Engineer: The target is a cupin domain-containing protein.

Target sequence: MKKDRLDAMTGGWFVGGFTPAAYTTTAVEVAVQHFPAGYCGAAHHHRQANEVTLLLSGRARMAGMLLVAGDILTLSPGVSSTFEALEACVTVVVKHPSVPNDKYLDTPVQPVPTQPEETHDA

Starting minibinder sequence: SKEEAERRAERLIRRIIRGFRRTLRKAVKLAKNSKFSDNKIKYFIYDELEDFLLARGYDLNDFTREFMKRLVDRAFEVYKEFEKELEEEEKKQ

Backbone model:
């Protein structure tokens, strides 16, 4: 039996393939997140994970859809995700599977150049 | 060496936080309008930091969750300084 606290987790992520976590697994990631009214996140997508977002409280516009408390929106891999908090929001997010660095901005960024002096032959 | 690696990590943290200051100033205003508590701010900072790092071309595979926690904690310190600054500005009004 193990008791944990959400405020001891990083970014509200409390289940997944990372540490700290209440339960470590690669099968899913789970978070509770909080956003102030007026928050507008960058447009992004996931390449491998399905993202299920429950809006627990507040009002939001997500992926072009108006959400009210109790709404659940599921985004398949590759589908653009945007999130705008119209009121202060609490969300529960589940991603399946738990994949490190599966989040990509919809607008490509220039890659950081390789550091040749740290390679032996490059 | 272990000391050299820690110095490099600290320099990286400072560089990231310096670039993130504009986002933190906006966050102070958003949270104030929503009466957002300190405990909730770190969740929001984490999300904003991910977006910021990706926008700057960082590979998040290079960052452990422990390093991300250091970044969030450092960003929160700056957030609290900016919160105090905003409160002092409003007292002059």
């Amino acid at each position: 039996m193990k008791k944990d606290r959400l405020d001891a987790m990083t970014g509200g992520w409390f289940v997944g393939g990372f540490t700290p976590a209440a339960y470590t697994t690669t099968a899913v990631e789970v978070a509770v997140q909080h956003f102030p009214a007026g928050y507008c996140g960058a447009a992004h997508h996931h390449r491998q994970a399905n993202e299920v977002t429950l809006l627990l409280s507040g009002r939001a516009r997500m992926a072009g859809m108006l959400l009210v408390a109790g709404d659940i929106l599921t985004l398949s891999p590759g589908v653009s995700s945007t999130f705008e908090a119209l009121e202060a929001c609490v969300t529960v997010v589940v991603k399946h599977p738990s994949v490190p660095n599966d989040k990509y901005l919809d607008t490509p960024v220039q890659p950081v150049p390789t550091q040749p002096e740290e390679t032996h032959d490059a | 060496s272990k000391e050299e690696a820690e110095r490099r990590a600290e320099r990286l943290i400072r560089r990231i936080i310096r670039g993130f200051r504009r986002t933190l100033r906006k966050a102070v205003k958003l949270a104030k309008n929503s009466k957002f508590s300190d405990n909730k701010i770190k969740y929001f900072i984490y999300d904003e930091l991910e977006d910021f790092l990706l926008a700057r071309g960082y590979d998040l595979n290079d960052f452990t969750r422990e390093f991300m926690k250091r970044l969030v904690d450092r960003a929160f310190e700056v957030y609290k300084e900016f919160e105090k600054e905003l409160e002092e500005e409003e007292k002059k009004q």

Analyst: All structures and effects of edits here are computed predictions, not measurements.

Engineer: In the first round, is the binder edit set E50K+D51E+N61F deleterious to binding?

Analyst: Yes, it is predicted to be severely deleterious. In binder helix 2, E50 and D51 both form salt bridges with target K103, while loop residue N61 hydrogen-bonds to target N101. E50K puts like charges together and N61F removes a polar partner. Either could hurt, but the variant has no reliable pose to show which.

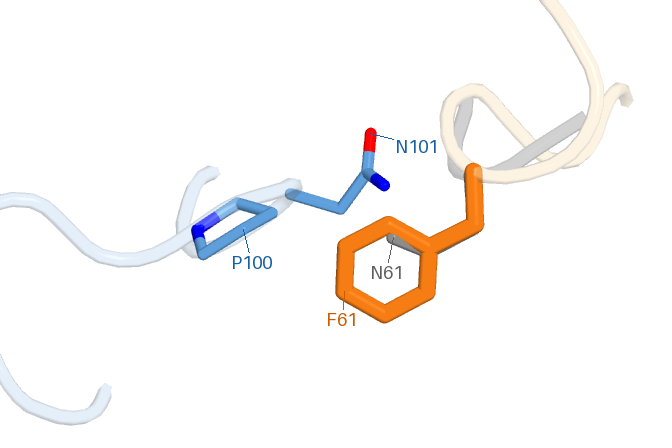
N61F near target P100 and N101, with the variant laid onto the earlier pose, the old side chain gray, the new one orange and target residues blue. Here and below, any dashes link polar atoms that lie close in one sampled model; some don't hold up in repeat predictions, and the text doesn't count them.

Engineer: Does L54A tend to improve or spoil binding?

Analyst: It tends to spoil predicted binding. L54, in binder helix 2, rests against target K103 and L105. The alanine variant cannot be placed with confidence, but this single edit suggests that the patch needs more nonpolar surface than a methyl group offers.

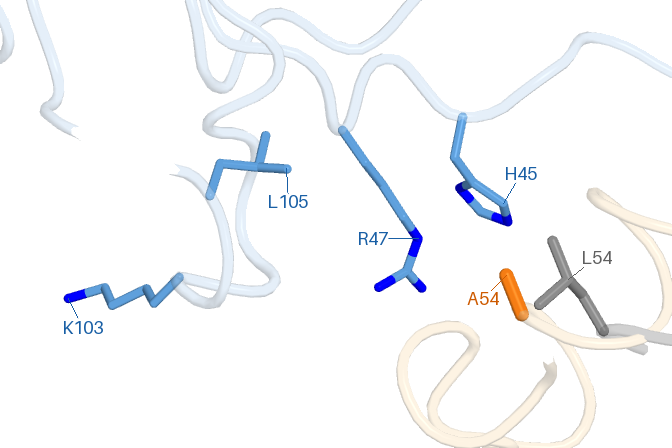
L54A beside target K103 and L105.

Engineer: Does L30Q leave binding unchanged?

Analyst: Yes, predicted binding is about the same. L30, in binder helix 1, lies against target P36 and G38. Glutamine keeps the proline contact and hydrogen-bonds to the glycine backbone, while binder Y43 loses touch with target G11. The trade looks even, and the edit is not kept.

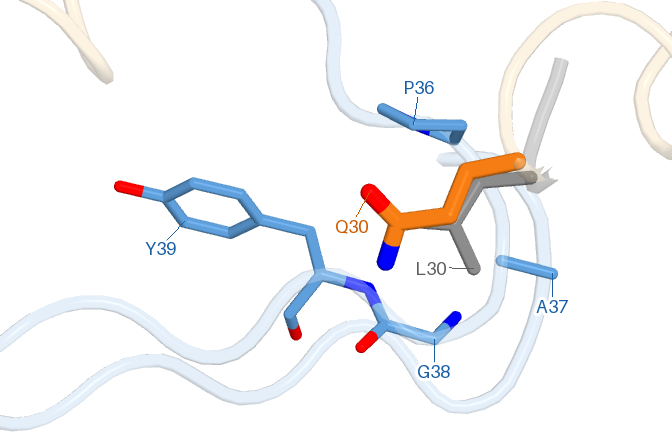
L30Q beside target P36 and G38.

Engineer: Assess whether F36M+F44R+L60R is likely to gain or lose affinity.

Analyst: It is predicted to lose affinity. Binder loop residue F36 covers target H34, F35 and P36, and methionine gives up F35. In helix 2, R44 keeps phenylalanine's contacts with target P36 and Y39 and adds others, including a hydrogen bond to the target H34 backbone. In a loop, R60 loses leucine's contact with target N101. The binder shifts and its E50 salt bridge to target K103 breaks, so the losses seem to outweigh the gains.

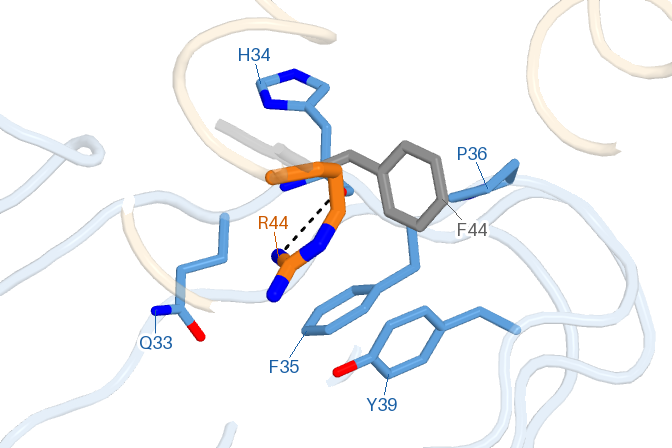
F44R beside target H34, F35, P36 and Y39.

Engineer: Does F36M+L54N+D59L strengthen or weaken the complex?

Analyst: It greatly weakens the modelled complex, leaving no dependable pose. The binder loses its F36 ring over target H34 to P36, and a short polar side chain replaces L54 beside target K103 and L105. Loop residue D59 only grazes target N101 to begin with. L54A makes the lost leucine a suspect, but these edits cannot be separated.

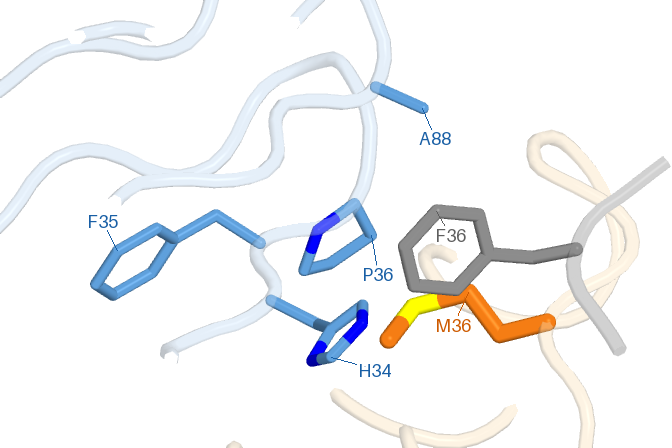
F36M beside target H34, F35 and P36.

Engineer: Compare S34D+F44I+R65Q with the best design so far: which binds more tightly?

Analyst: The best design so far, still the starting sequence, is predicted to. There, loop residue S34 hydrogen-bonds to the target A37 backbone, F44 meets target P36 and Y39, and R65 in helix 3 lies along target F18 and T19. Adding a charge at the first site or trimming the other two could cost binding, but the variant's placement is too uncertain to tell.

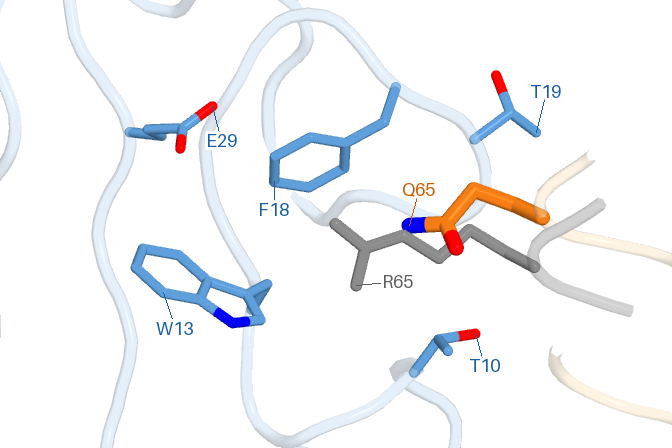
R65Q near target W13, F18 and T19.

Engineer: Is D51Y+A55I+R65W deleterious to binding?

Analyst: Yes, it is computed to be deleterious. Binder D51 bonds to the target A42 backbone and pairs with target K103, and tyrosine cannot supply its charge. The other edits add bulk where A55, in helix 2, skims target L105 and V109, and where R65 meets target F18 and T19. Without a trustworthy pose, the cause stays open.

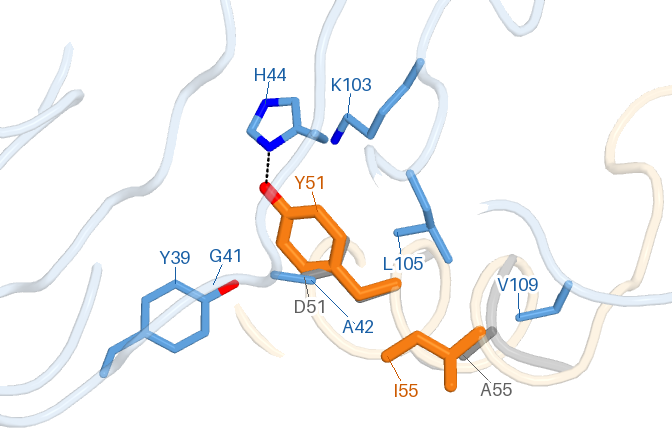
D51Y+A55I near target A42, K103, L105 and V109.

Engineer: Does D47T+D59R+R65V tend to improve or spoil binding?

Analyst: It seems to do neither in the predictions, and is not kept. In binder helix 2, T47 loses aspartate's hydrogen bond to target Q33, while in helix 3 V65 keeps target T19 but loses F18. R59 reaches further than aspartate, meeting target N101 and Y104 and bonding to the K103 backbone. These gains and losses may cancel.

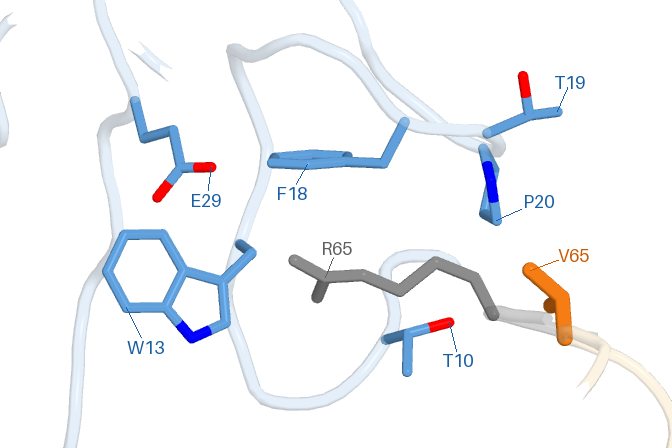
R65V near target F18 and T19.

Engineer: Does K40Q leave binding unchanged?

Analyst: No, predicted binding goes up sharply, making this the best design so far. K40, in binder helix 2, only leans on target H34. Glutamine keeps that contact and adds a hydrogen bond, plausibly because a neutral amide can either donate to histidine or accept from it. Binder A31, F36 and N39 also gain contacts with target P36, A88 and D7, respectively, although bonds to the target A37 and A42 backbones disappear.

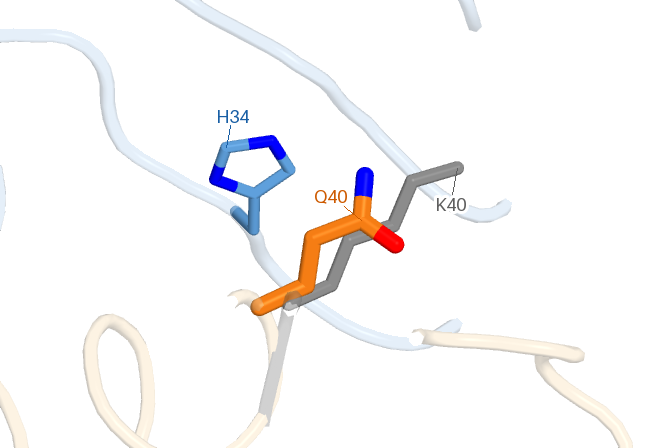
K40Q beside target H34.

Engineer: With K40Q carried forward, is F36Y+E48N+D62E likely to gain or lose affinity?

Analyst: It is expected to lose a great deal. Binder Y36 gains a hydrogen bond to the target F35 backbone but gives up phenylalanine's contact with target H34. In helix 2, E48 rests on target Y39, which the shorter asparagine hardly reaches. Loop position 62 has no lasting contact either way. Binder F44 also loses target F35, so poorer packing may outweigh the added hydrogen bonding.

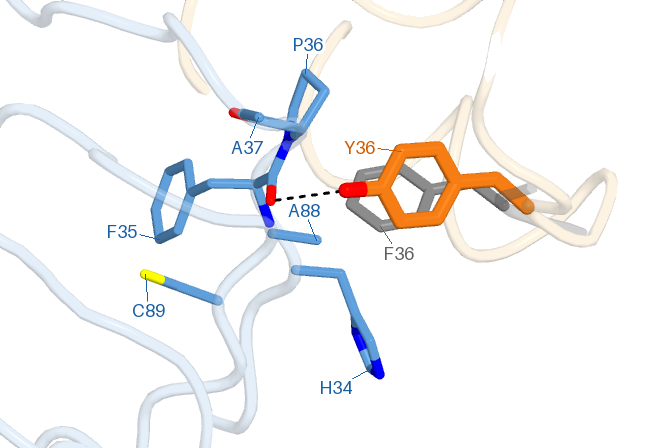
F36Y beside target H34, F35, P36 and A88.

Engineer: Does A55L+R56N+R65M strengthen or weaken the complex?

Analyst: It strengthens the predicted complex, and all three edits are kept. Binder L55 settles onto target L105, which alanine only brushes. M65 retains arginine's contacts with target T10, F18 and T19 and adds W13, an aromatic neighbour suited to a flexible nonpolar chain. Binder K69 also gains target T10, while position 56 in helix 2 stays out of steady contact. Better packing is a plausible reason, though no edit is isolated.

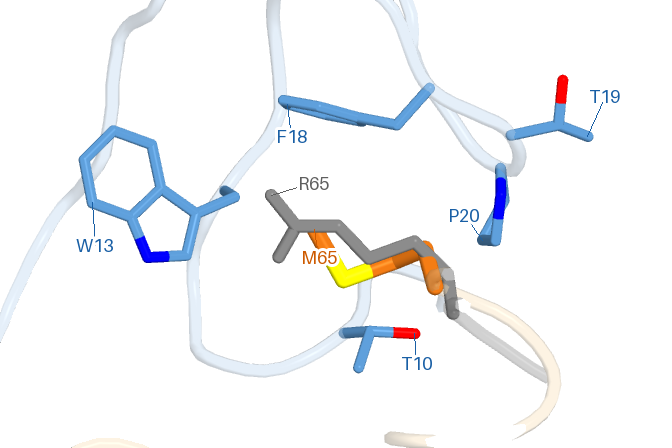
R65M beside target T10, W13, F18 and T19.

Engineer: Compare N61S with the best design so far: which binds more tightly?

Analyst: Neither; their predicted binding looks equivalent. At this stage binder N61 touches target N101 without a hydrogen bond, and serine does the same. A smaller polar residue seems sufficient in this loop, but N61 stays.

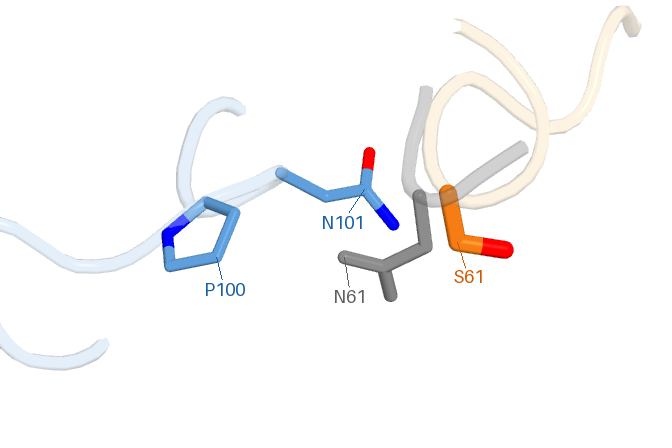
N61S beside target P100 and N101.

Engineer: Is Y46K+L54F+L55Y deleterious to binding?

Analyst: Yes, it is predicted to be highly deleterious. In binder helix 2, Y46 covers target T10, G11 and W13, while L54 and L55 share target L105. Lysine swaps a broad ring for a charged chain, and two aromatics may crowd the leucines' site. Both ideas are inferences, since no reliable arrangement emerges.

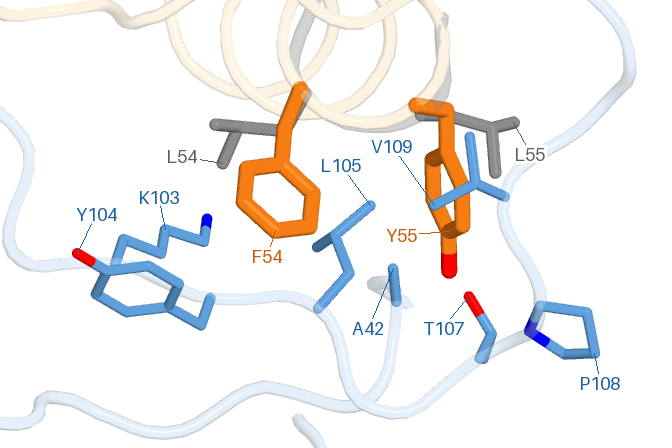
L54F+L55Y near target K103 and L105, with the variant laid onto the earlier pose.

Engineer: Does R8K tend to improve or spoil binding?

Analyst: Neither, by the predictions, so R8 stays. This position in binder helix 1 makes no stable target contact with either side chain, and the charge is conserved. Elsewhere, hydrogen bonding to target N101 passes from binder D59 to N61 and the L60 backbone, with no evident net effect.

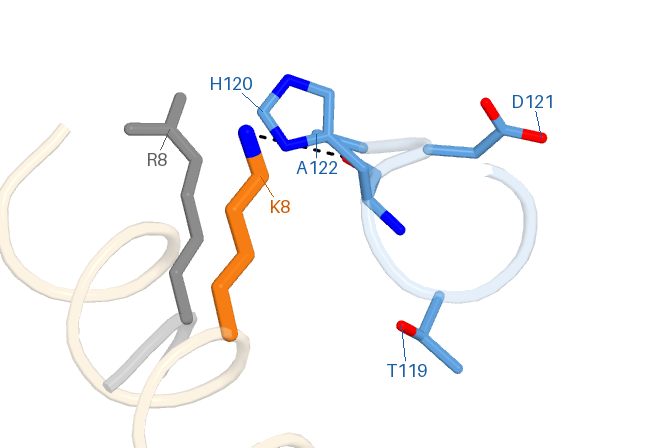
R8K with target T119, H120, D121 and A122.

Engineer: Does Y43Q+D47Y+M65R leave binding unchanged?

Analyst: No, predicted binding goes down. In binder helix 2, Q43 exchanges tyrosine's hydrogen bonds to the target L6 and D7 backbones for one to target H34. Y47 touches target Q33 without aspartate's hydrogen bond, and R65 bonds to the target T19 backbone but loses W13. As the pose moves, binder Y46 also leaves target W13. Uncovering that ring may contribute to the loss.

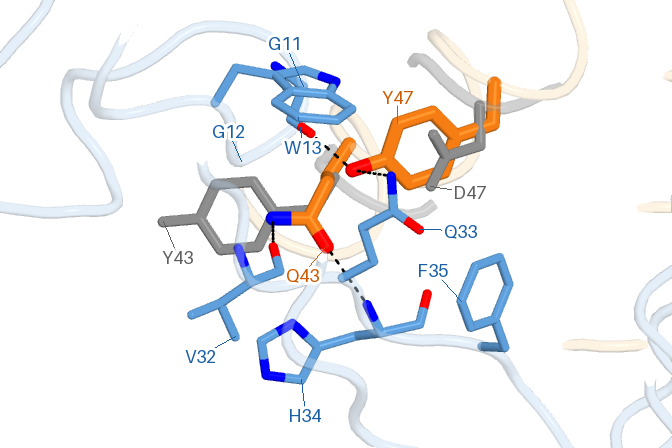
Y43Q+D47Y near target G11, Q33, H34 and F35.

Engineer: Assess whether Y43Q+D47N+E66M is likely to gain or lose affinity.

Analyst: It is predicted to gain affinity, and becomes the best design so far. Binder Q43 again gives up target L6 and D7, but in this shifted pose it bonds to both the backbone and side chain of target H34. N47 keeps target F35 while losing the Q33 bond. In helix 3, E66 scarcely reaches target T19, whereas M66 lies against it and forms a backbone-to-backbone hydrogen bond. Y43Q also appears in the previous round, so its partners probably decide the difference.

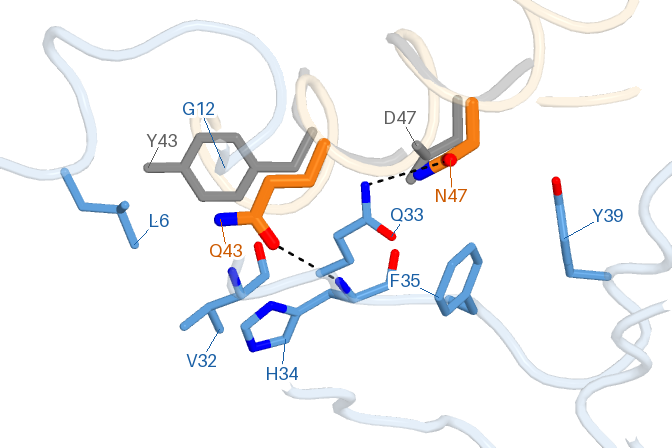
Y43Q+D47N near target Q33, H34 and F35.

Engineer: Does R8E+F44L+L55E strengthen or weaken that complex?

Analyst: It weakens the modelled complex. The edited sites' contacts do not explain why: binder position 8 stays clear, L44 still meets target P36 and Y39, and E55 still meets target L105. A lost ring or a charge beside leucine could make those contacts poorer. Elsewhere, binder F36, N47 and L60 lose packing against target A88, F35 and N101, respectively.

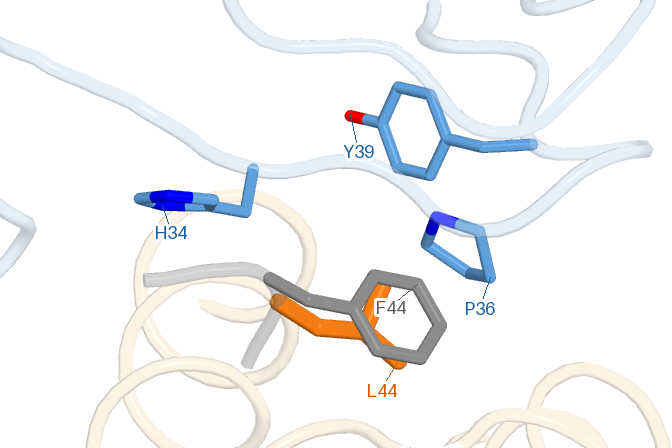
F44L beside target P36 and Y39.

Engineer: Compare A31V+N47L+E48A with the best design so far: which binds more tightly?

Analyst: The best design so far, by a wide predicted margin. V31, in binder helix 1, keeps alanine's contact with target P36, and L47 touches target Q33 as well as F35. A48, however, loses glutamate's hold on target Y39. The binder moves, shedding contacts with target A88, N101 and T10. The round containing E48N also loosens that tyrosine contact and fares badly, which implicates position 48 without isolating it.

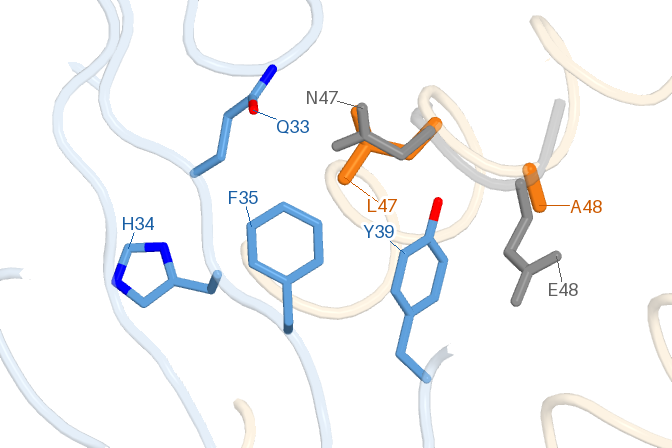
N47L+E48A near target Q33, F35 and Y39.

Engineer: Is F36Q+Y58S+K69H deleterious to binding?

Analyst: Yes, the predicted loss is large. Binder F36 nestles among target H34, F35, P36 and A88, which glutamine only skims. H69 in helix 3 keeps lysine's contact with target T10. Loop position 58 has no steady target contact before or after, though tyrosine might support the binder's fold. The pose changes, with binder M65 leaving target T10 and W13. The missing F36 ring is a plausible contributor.

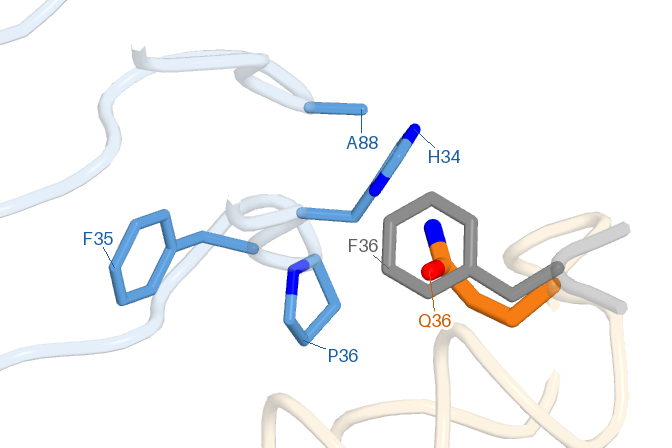
F36Q beside target H34, F35, P36 and A88.

Engineer: Which design is best overall?

Analyst: The one carrying K40Q+Y43Q+D47N+A55L+R56N+R65M+E66M. It has a confidently modelled interface and is predicted to bind far better than the start.

Final sequence: SKEEAERRAERLIRRIIRGFRRTLRKAVKLAKNSKFSDNQIKQFIYNELEDFLLLNGYDLNDFTMMFMKRLVDRAFEVYKEFEKELEEEEKKQ

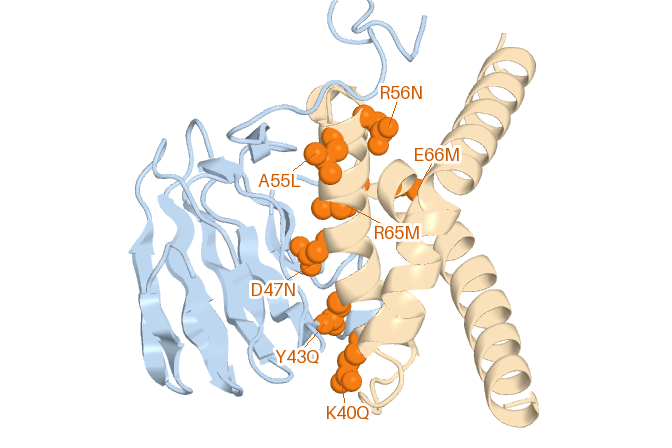
The whole final complex, with the target pale blue, the binder pale orange and side chains that differ from the start as orange spheres.

Engineer: What does this target want from a binder?

Analyst: The predictions favor neutral hydrogen-bonding partners for target H34, surrounded by aromatic packing. Glutamine at binder position 40 has the clearest support, as a single edit with a large gain. Binder Q43 joins it on that histidine and N47 meets target F35, though both are supported only in combination. Around them, the favored design keeps F36 and F44 against target P36, and E48 against target Y39.

At target K103 and L105, the predictions favor acidic binder residues at 50 and 51 and leucines at 54 and 55. Across target T10, W13, F18 and T19, they favor binder Y46 and methionines at 65 and 66. Binder positions 8, 30 and 61 tolerate R8K, L30Q and N61S.

They disfavor shrinking binder L54. With less certainty, because the edits come in groups, they also disfavor replacing the binder's rings at 36, 44 and 46, shortening E48, removing the acids facing target K103, or putting aromatic or charged residues in place of the two leucines. An extra hydrogen bond is no guarantee of better predicted binding when existing packing is lost along with it.